Designing a minibinder against a DUF374 domain-containing protein

The target is a DUF374 domain-containing protein from Campylobacterota: MKHFFRTVAKVILPPLLYVLMRIIWFSTSKKFHFISLVGEEQHVCVCWHGELFMSPQAYRKIHKTRPASAIISSHFDGSLIAGTLKLFHIRPLRGSTKKGARQVLLQAFKSIKAGEEVLITPDGPRGPRHSMSDGAVGIALKSGLPIFIMNFTAENYWQLKSWDRFVIPKPFSKVDFYLQSVSLEGMDFEEAKAYLSERMLEHTII

The starting design is a 77-residue minibinder: MSISIEAWDVLFDIAEESEPLADEALYAANPEDFQEEHPGASQDDVVRHALRLIRDNPDGADEEFVRRHGARLEALL

Predicted starting complex, target first:
Amino acid sequence: MKHFFRTVAKVILPPLLYVLMRIIWFSTSKKFHFISLVGEEQHVCVCWHGELFMSPQAYRKIHKTRPASAIISSHFDGSLIAGTLKLFHIRPLRGSTKKGARQVLLQAFKSIKAGEEVLITPDGPRGPRHSMSDGAVGIALKSGLPIFIMNFTAENYWQLKSWDRFVIPKPFSKVDFYLQSVSLEGMDFEEAKAYLSERMLEHTII
Amino acid sequence: MSISIEAWDVLFDIAEESEPLADEALYAANPEDFQEEHPGASQDDVVRHALRLIRDNPDGADEEFVRRHGARLEALL
């Protein structure tokens, strides 16, 4: 019985979440702050896991048709997010086991080499919130690509009590997106982790 | 513990180039996973583990593979 409900939920809930996301997107007043010049070249794209309600929508507003994939958890909440991202034409990269989750980094790098942009949440899939995983930083450094950081704040919002403090802007709220392109060139692991963490925390809901 | 980007890069290349060794290489590249079974491990312990991995598994690492990545790993010791 419980497995049946979870299976049905995995099919039904993503379209419902997608519709909710689109309703709130169209109801909010959005302002885009380009902190730096974001060129047309390929990027590795990042946002916090708690920003996934709005950041993929902002991504598709900026890059309507670019080939893109995203690293997604294999857990139930990851299945919901994966199904929802498919509706934004963002291909989910998932592993079904602990071994498969480690190998998702290989999938991400292969997608990068194929010319896709990859959306990574450095604190996901299991946190802690606002942490900077070695895998995320490693892929970013190894790619040699600039990093497209997508953060937002909202005038009014719901914030869930989940590990990621997931943010849902309230309808008709003002939402400010903060977009920047940064380079990790010449940095070692610890420098890149600190730099990217600092940049990603400047303009996000705490 | 943390490992250098050079160590991480070699382990990732091993994982990318050798399917049989991929999971073990990625495991060694993840300090949290590695130290769970090797408390107090250093980067040198990770590098030596990787050297054993490629040298002891000829089905996943042929002579050229071992020569190329082995040299990279030995440079980190």

The site on the target is mostly helical. Leu105, Leu106, Phe109, Ile139, Leu141 and Phe189 provide nonpolar surface, while Lys98, Lys99, Arg102, Lys113 and Lys142 bring positive charge, and a loop adds Arg126, Gly127 and Pro128. Throughout, residues numbered 98 or higher are the target's, and lower numbers are the binder's.

The binder's first helix lays Ile5, Trp8, Phe12 and Ala15 against the nonpolar surface, while its second and third helices meet the region around target Arg102. All structures here are computed, and every effect on binding is estimated from them rather than measured.

The first candidate, Glu32Arg, is predicted to bind the target better than the starting design. Glu32, in the third helix, has no stable partner, whereas arginine hydrogen-bonds to the backbone of target Gly127. That bond may explain the gain, although binder Asp33 loses its salt bridge to Lys98. The swap is carried forward.

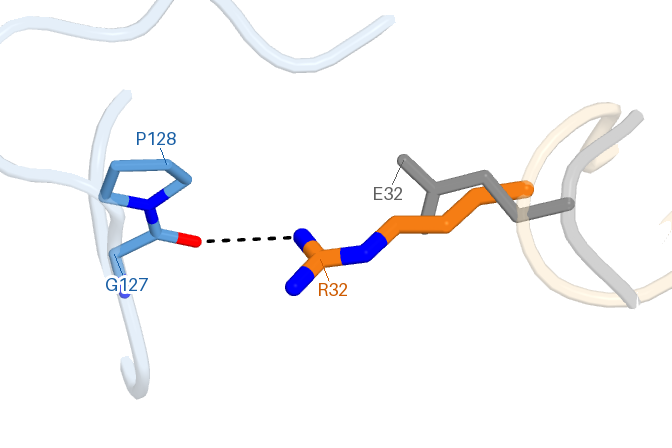
Glu32Arg is shown near target Gly127 and Pro128, with the old side chain gray, the new one orange and target residues blue. Each close-up shows one of several predicted models, with close polar atoms joined by dashes; the text counts only contacts that most of the models share.

The Trp8Asn variant is predicted to engage the target far less strongly than the best design so far. Tryptophan spreads its rings over target Gly138, Ile139, Lys142 and Phe189; with asparagine, the binder cannot be placed reliably. Glycine's lack of a side chain probably leaves a hollow that a small polar amide cannot fill. Trp8 stays.

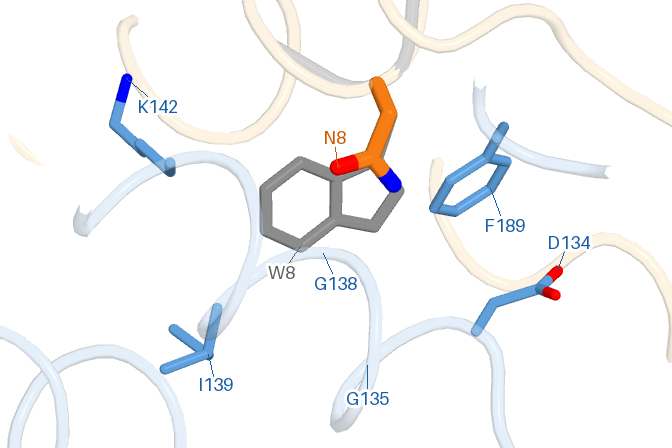
Trp8Asn is overlaid on the earlier pose, with target Asp134, Gly135, Gly138, Ile139, Lys142 and Phe189.

Carrying Ala15Tyr, the binder is greatly impaired in predicted binding. Alanine's methyl group rests against target Leu106, and the tyrosine variant yields no trustworthy arrangement of the complex. The helices likely sit too close here to admit a ring, so Ala15 is retained.

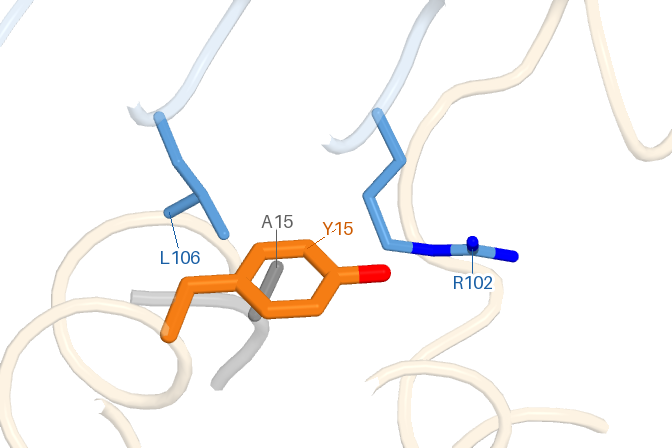
Ala15Tyr is shown beside target Arg102 and Leu106.

The Asp9Ser variant is predicted to bind better. In the first helix, a salt bridge to target Lys142 becomes a hydrogen bond to the same lysine. Binder Asp13 already pairs with that charge, so a neutral hydroxyl may serve at a lower cost in shed water than a second carboxylate. Ser9 joins Arg32 in the best design so far.

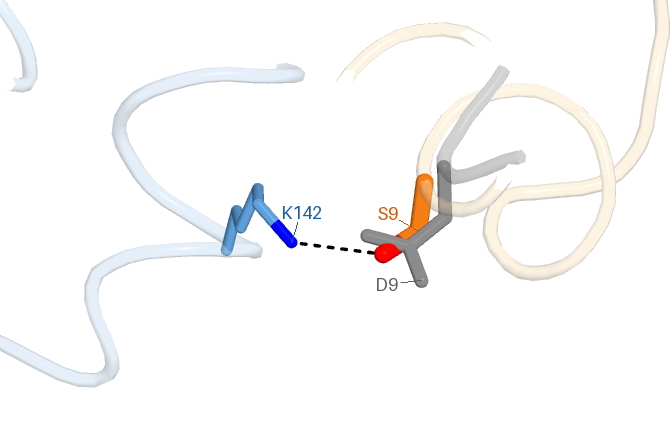
Asp9Ser is shown with target Lys142.

With Glu16Pro, the binder is expected to engage the target far less strongly. Glutamate lies against target Phe109 and forms a salt bridge with Lys113, while the variant's position on the target is uncertain. Proline lacks the backbone NH that helical hydrogen bonding needs, so it probably distorts the first helix. The swap is dropped.

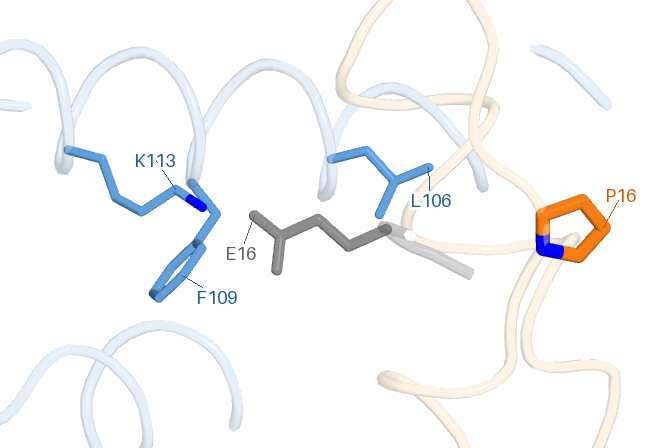
Glu16Pro is overlaid on the earlier pose, with target Leu106, Phe109 and Lys113.

Trp8Ile leaves the binder severely impaired in predicted binding. No dependable complex emerges once the rings covering target Gly138, Ile139, Lys142 and Phe189 are gone. Since nonpolar isoleucine fares as badly as asparagine, tryptophan's size and flat shape seem to matter beyond its hydrophobicity. Trp8 is kept.

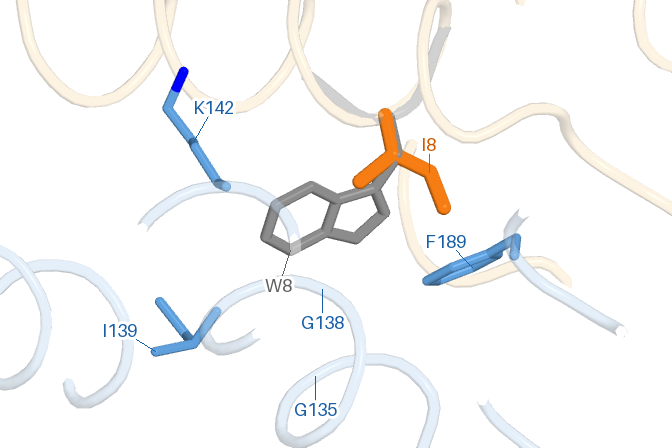
Trp8Ile is overlaid on the earlier pose, with target Gly135, Gly138, Ile139, Lys142 and Phe189.

The Ser2Thr candidate is predicted to bind about as well as the best design so far. Either residue, in the loop before the first helix, touches target Glu190. The extra methyl group finds no new partner, and Ser2 remains.

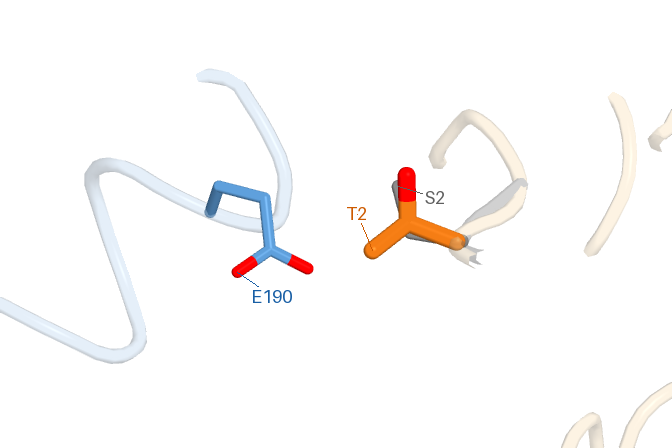
Ser2Thr is shown next to target Glu190.

The Asp13Gly variant is modelled as engaging the target far less strongly. Asp13's salt bridge to target Lys142 disappears, as does Ser9's hydrogen bond, and a new bridge from binder Glu16 to that lysine does not make up the difference. Flexible glycine may also loosen the first helix, and this swap cannot separate the two effects. Asp13 stays.

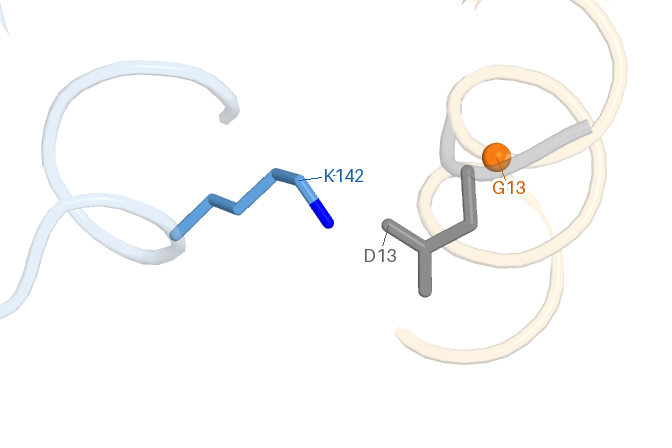
Asp13Gly is shown with target Lys142.

Carrying Ile3Met, the binder is essentially unchanged in predicted binding. Both side chains only graze target Phe189 from the opening loop. Ser9's hydrogen bond to Lys142 is lost here too, which suggests that this bond alone is not decisive. The swap is not adopted.

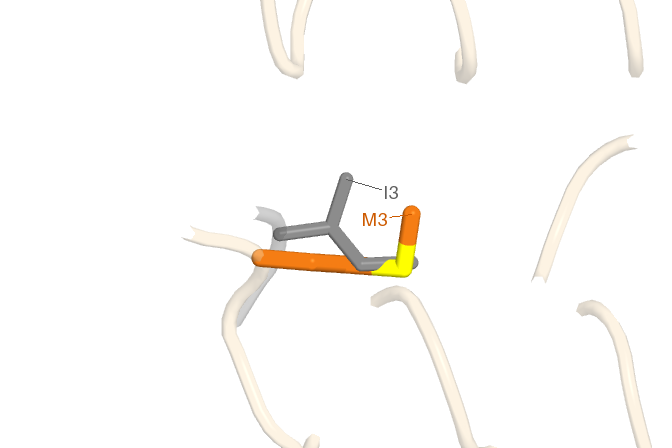
Ile3Met is shown with no target residue close enough to draw.

The Ile5Phe variant is predicted to bind the target better. Isoleucine, early in the first helix, contacts target Leu141 and Phe189; phenylalanine keeps both and also reaches Lys142. The larger ring plausibly covers more nonpolar surface, including the lysine's hydrocarbon stem. Elsewhere, binder Asp33 gains a salt bridge to Arg126. Phe5 is carried forward with Ser9 and Arg32.

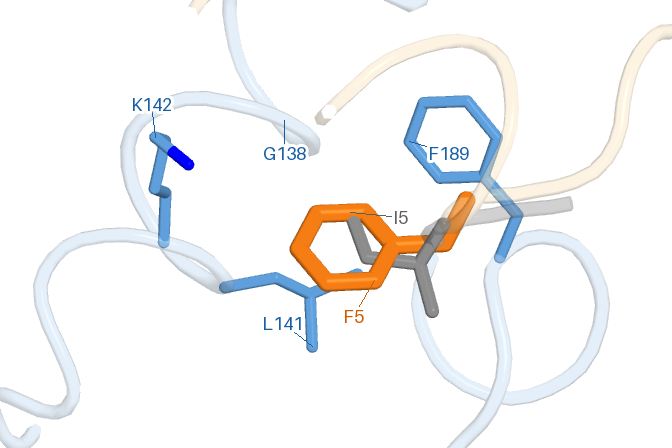
Ile5Phe is shown among target Gly138, Leu141, Lys142 and Phe189.

The Tyr27Met candidate is expected to engage the target about as strongly as the best design so far. Both residues lean on target Arg102 from the second helix, so this contact apparently needs neither ring nor hydroxyl. Tyr27 remains.

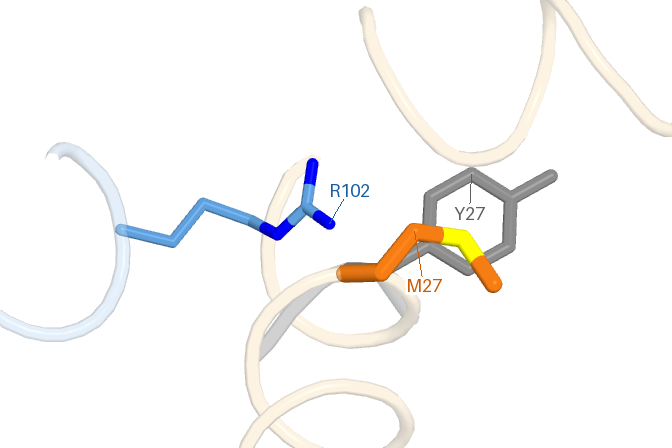
Tyr27Met is shown beside target Arg102.

With Glu16Leu, predicted binding is roughly unchanged. Leucine keeps the contact with target Phe109 and adds Leu106 and Lys110, but the salt bridge to Lys113 goes, as does Asp33's to Arg126. Added packing seems to offset lost charge pairing, supporting the idea that proline's problem here is its backbone. Glu16 is retained.

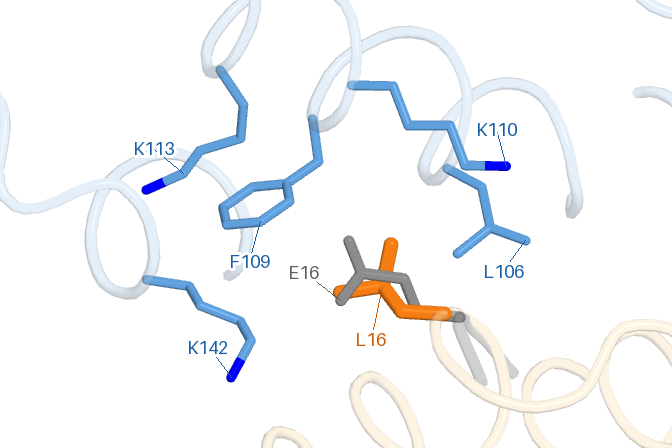
Glu16Leu is shown with target Leu106, Phe109, Lys110, Lys113 and Lys142.

The Phe12Tyr variant is predicted to bind worse. Phenylalanine, central in the first helix, nestles among target Leu105, Leu106, Phe109, Ile139 and Lys142; tyrosine keeps only the leucines. Binder Trp8 trades Ile139 for Phe109, Glu16 leaves Phe109, and Asp33 loses a bridge to Lys98 that is present again in the best design so far. A hydroxyl is costly to bury without a partner, and accommodating it probably shifts the interface. Phe12 stays.

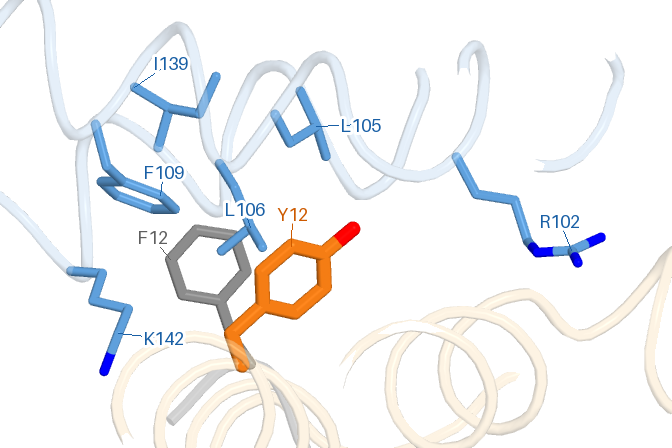
Phe12Tyr is shown among target Arg102, Leu105, Leu106, Phe109, Ile139 and Lys142.

The Arg32Pro variant is modelled as engaging the target about as strongly as the best design so far. Proline makes no lasting contact, so the hydrogen bond to target Gly127 is lost, along with Asp33's bridge to Arg126. However, the swap also removes a positive charge close to Arg126, and that relief may balance the losses. It is not carried forward.

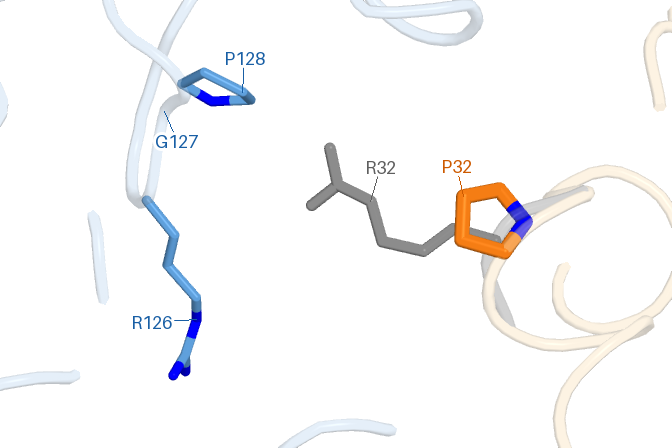
Arg32Pro is shown near target Arg126, Gly127 and Pro128.

Carrying Arg32Glu, which restores the starting residue, the binder is about unchanged in predicted binding. Again the Gly127 hydrogen bond, Asp33's bridge to Arg126 and the crowding of like charges all vanish. Arginine's earlier advantage does not show with Phe5 and Ser9 in place, perhaps because it now sits near target Arg126. Arg32 stays, but its value appears to depend on context.

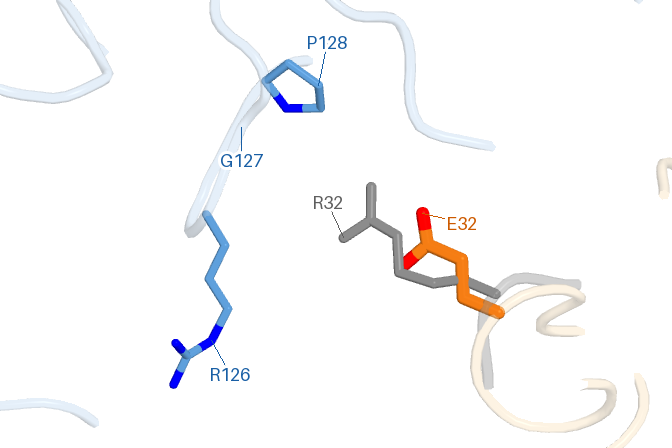
Arg32Glu is shown near target Arg126, Gly127 and Pro128.

The Ile3Ala candidate is predicted to bind worse. Both residues merely brush target Phe189, so the contacts do not explain the drop. Ile3 is kept.

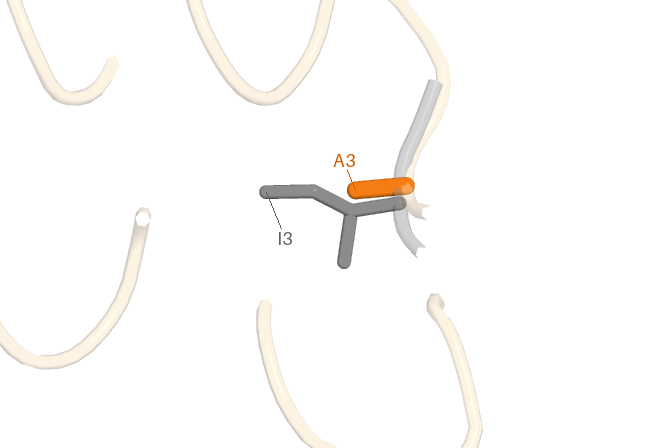
Ile3Ala is shown with no target residue close enough to draw.

The best design overall is Ile5Phe + Asp9Ser + Glu32Arg, which has a confidently modelled interface and is predicted to bind far better than the start: MSISFEAWSVLFDIAEESEPLADEALYAANPRDFQEEHPGASQDDVVRHALRLIRDNPDGADEEFVRRHGARLEALL

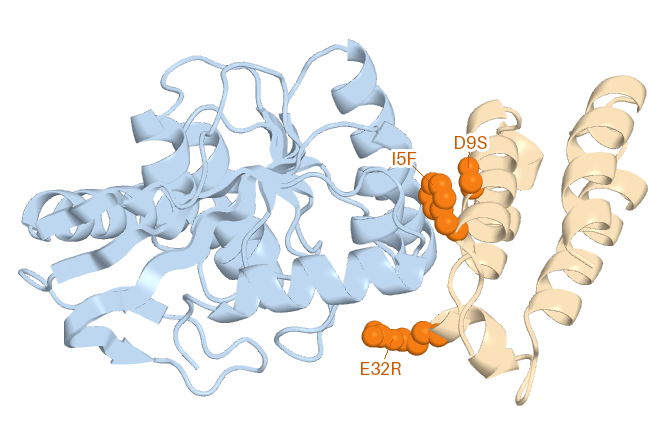
The final complex is shown with the target pale blue, the binder pale orange and the side chains that differ from the start as orange spheres.

Against this target, the predictions favor a first helix that presents three aromatic side chains: Phe5 toward target Leu141 and Phe189, Trp8 over Gly138 and Ile139, and Phe12 among Leu105, Leu106 and Phe109. Alongside them, they favor small alanine at position 15, and aspartate at 13 with neutral serine at 9 facing target Lys142. Position 16 accepts either glutamate's charge pairing or leucine's packing.

In the other helices, binder Leu26 rests on target Arg102, Gln103 and Leu106, while Asp23, Asp33 and Glu36 pair with the basic patch of Lys98, Arg102 and Arg126, though no swap tests these four positions. Positions 2, 27 and 32 tolerate the alternatives tried. The predictions argue against a smaller residue at 8, a hydroxyl on the ring at 12, bulk at 15, trimming position 3 to alanine, and glycine or proline within the first helix.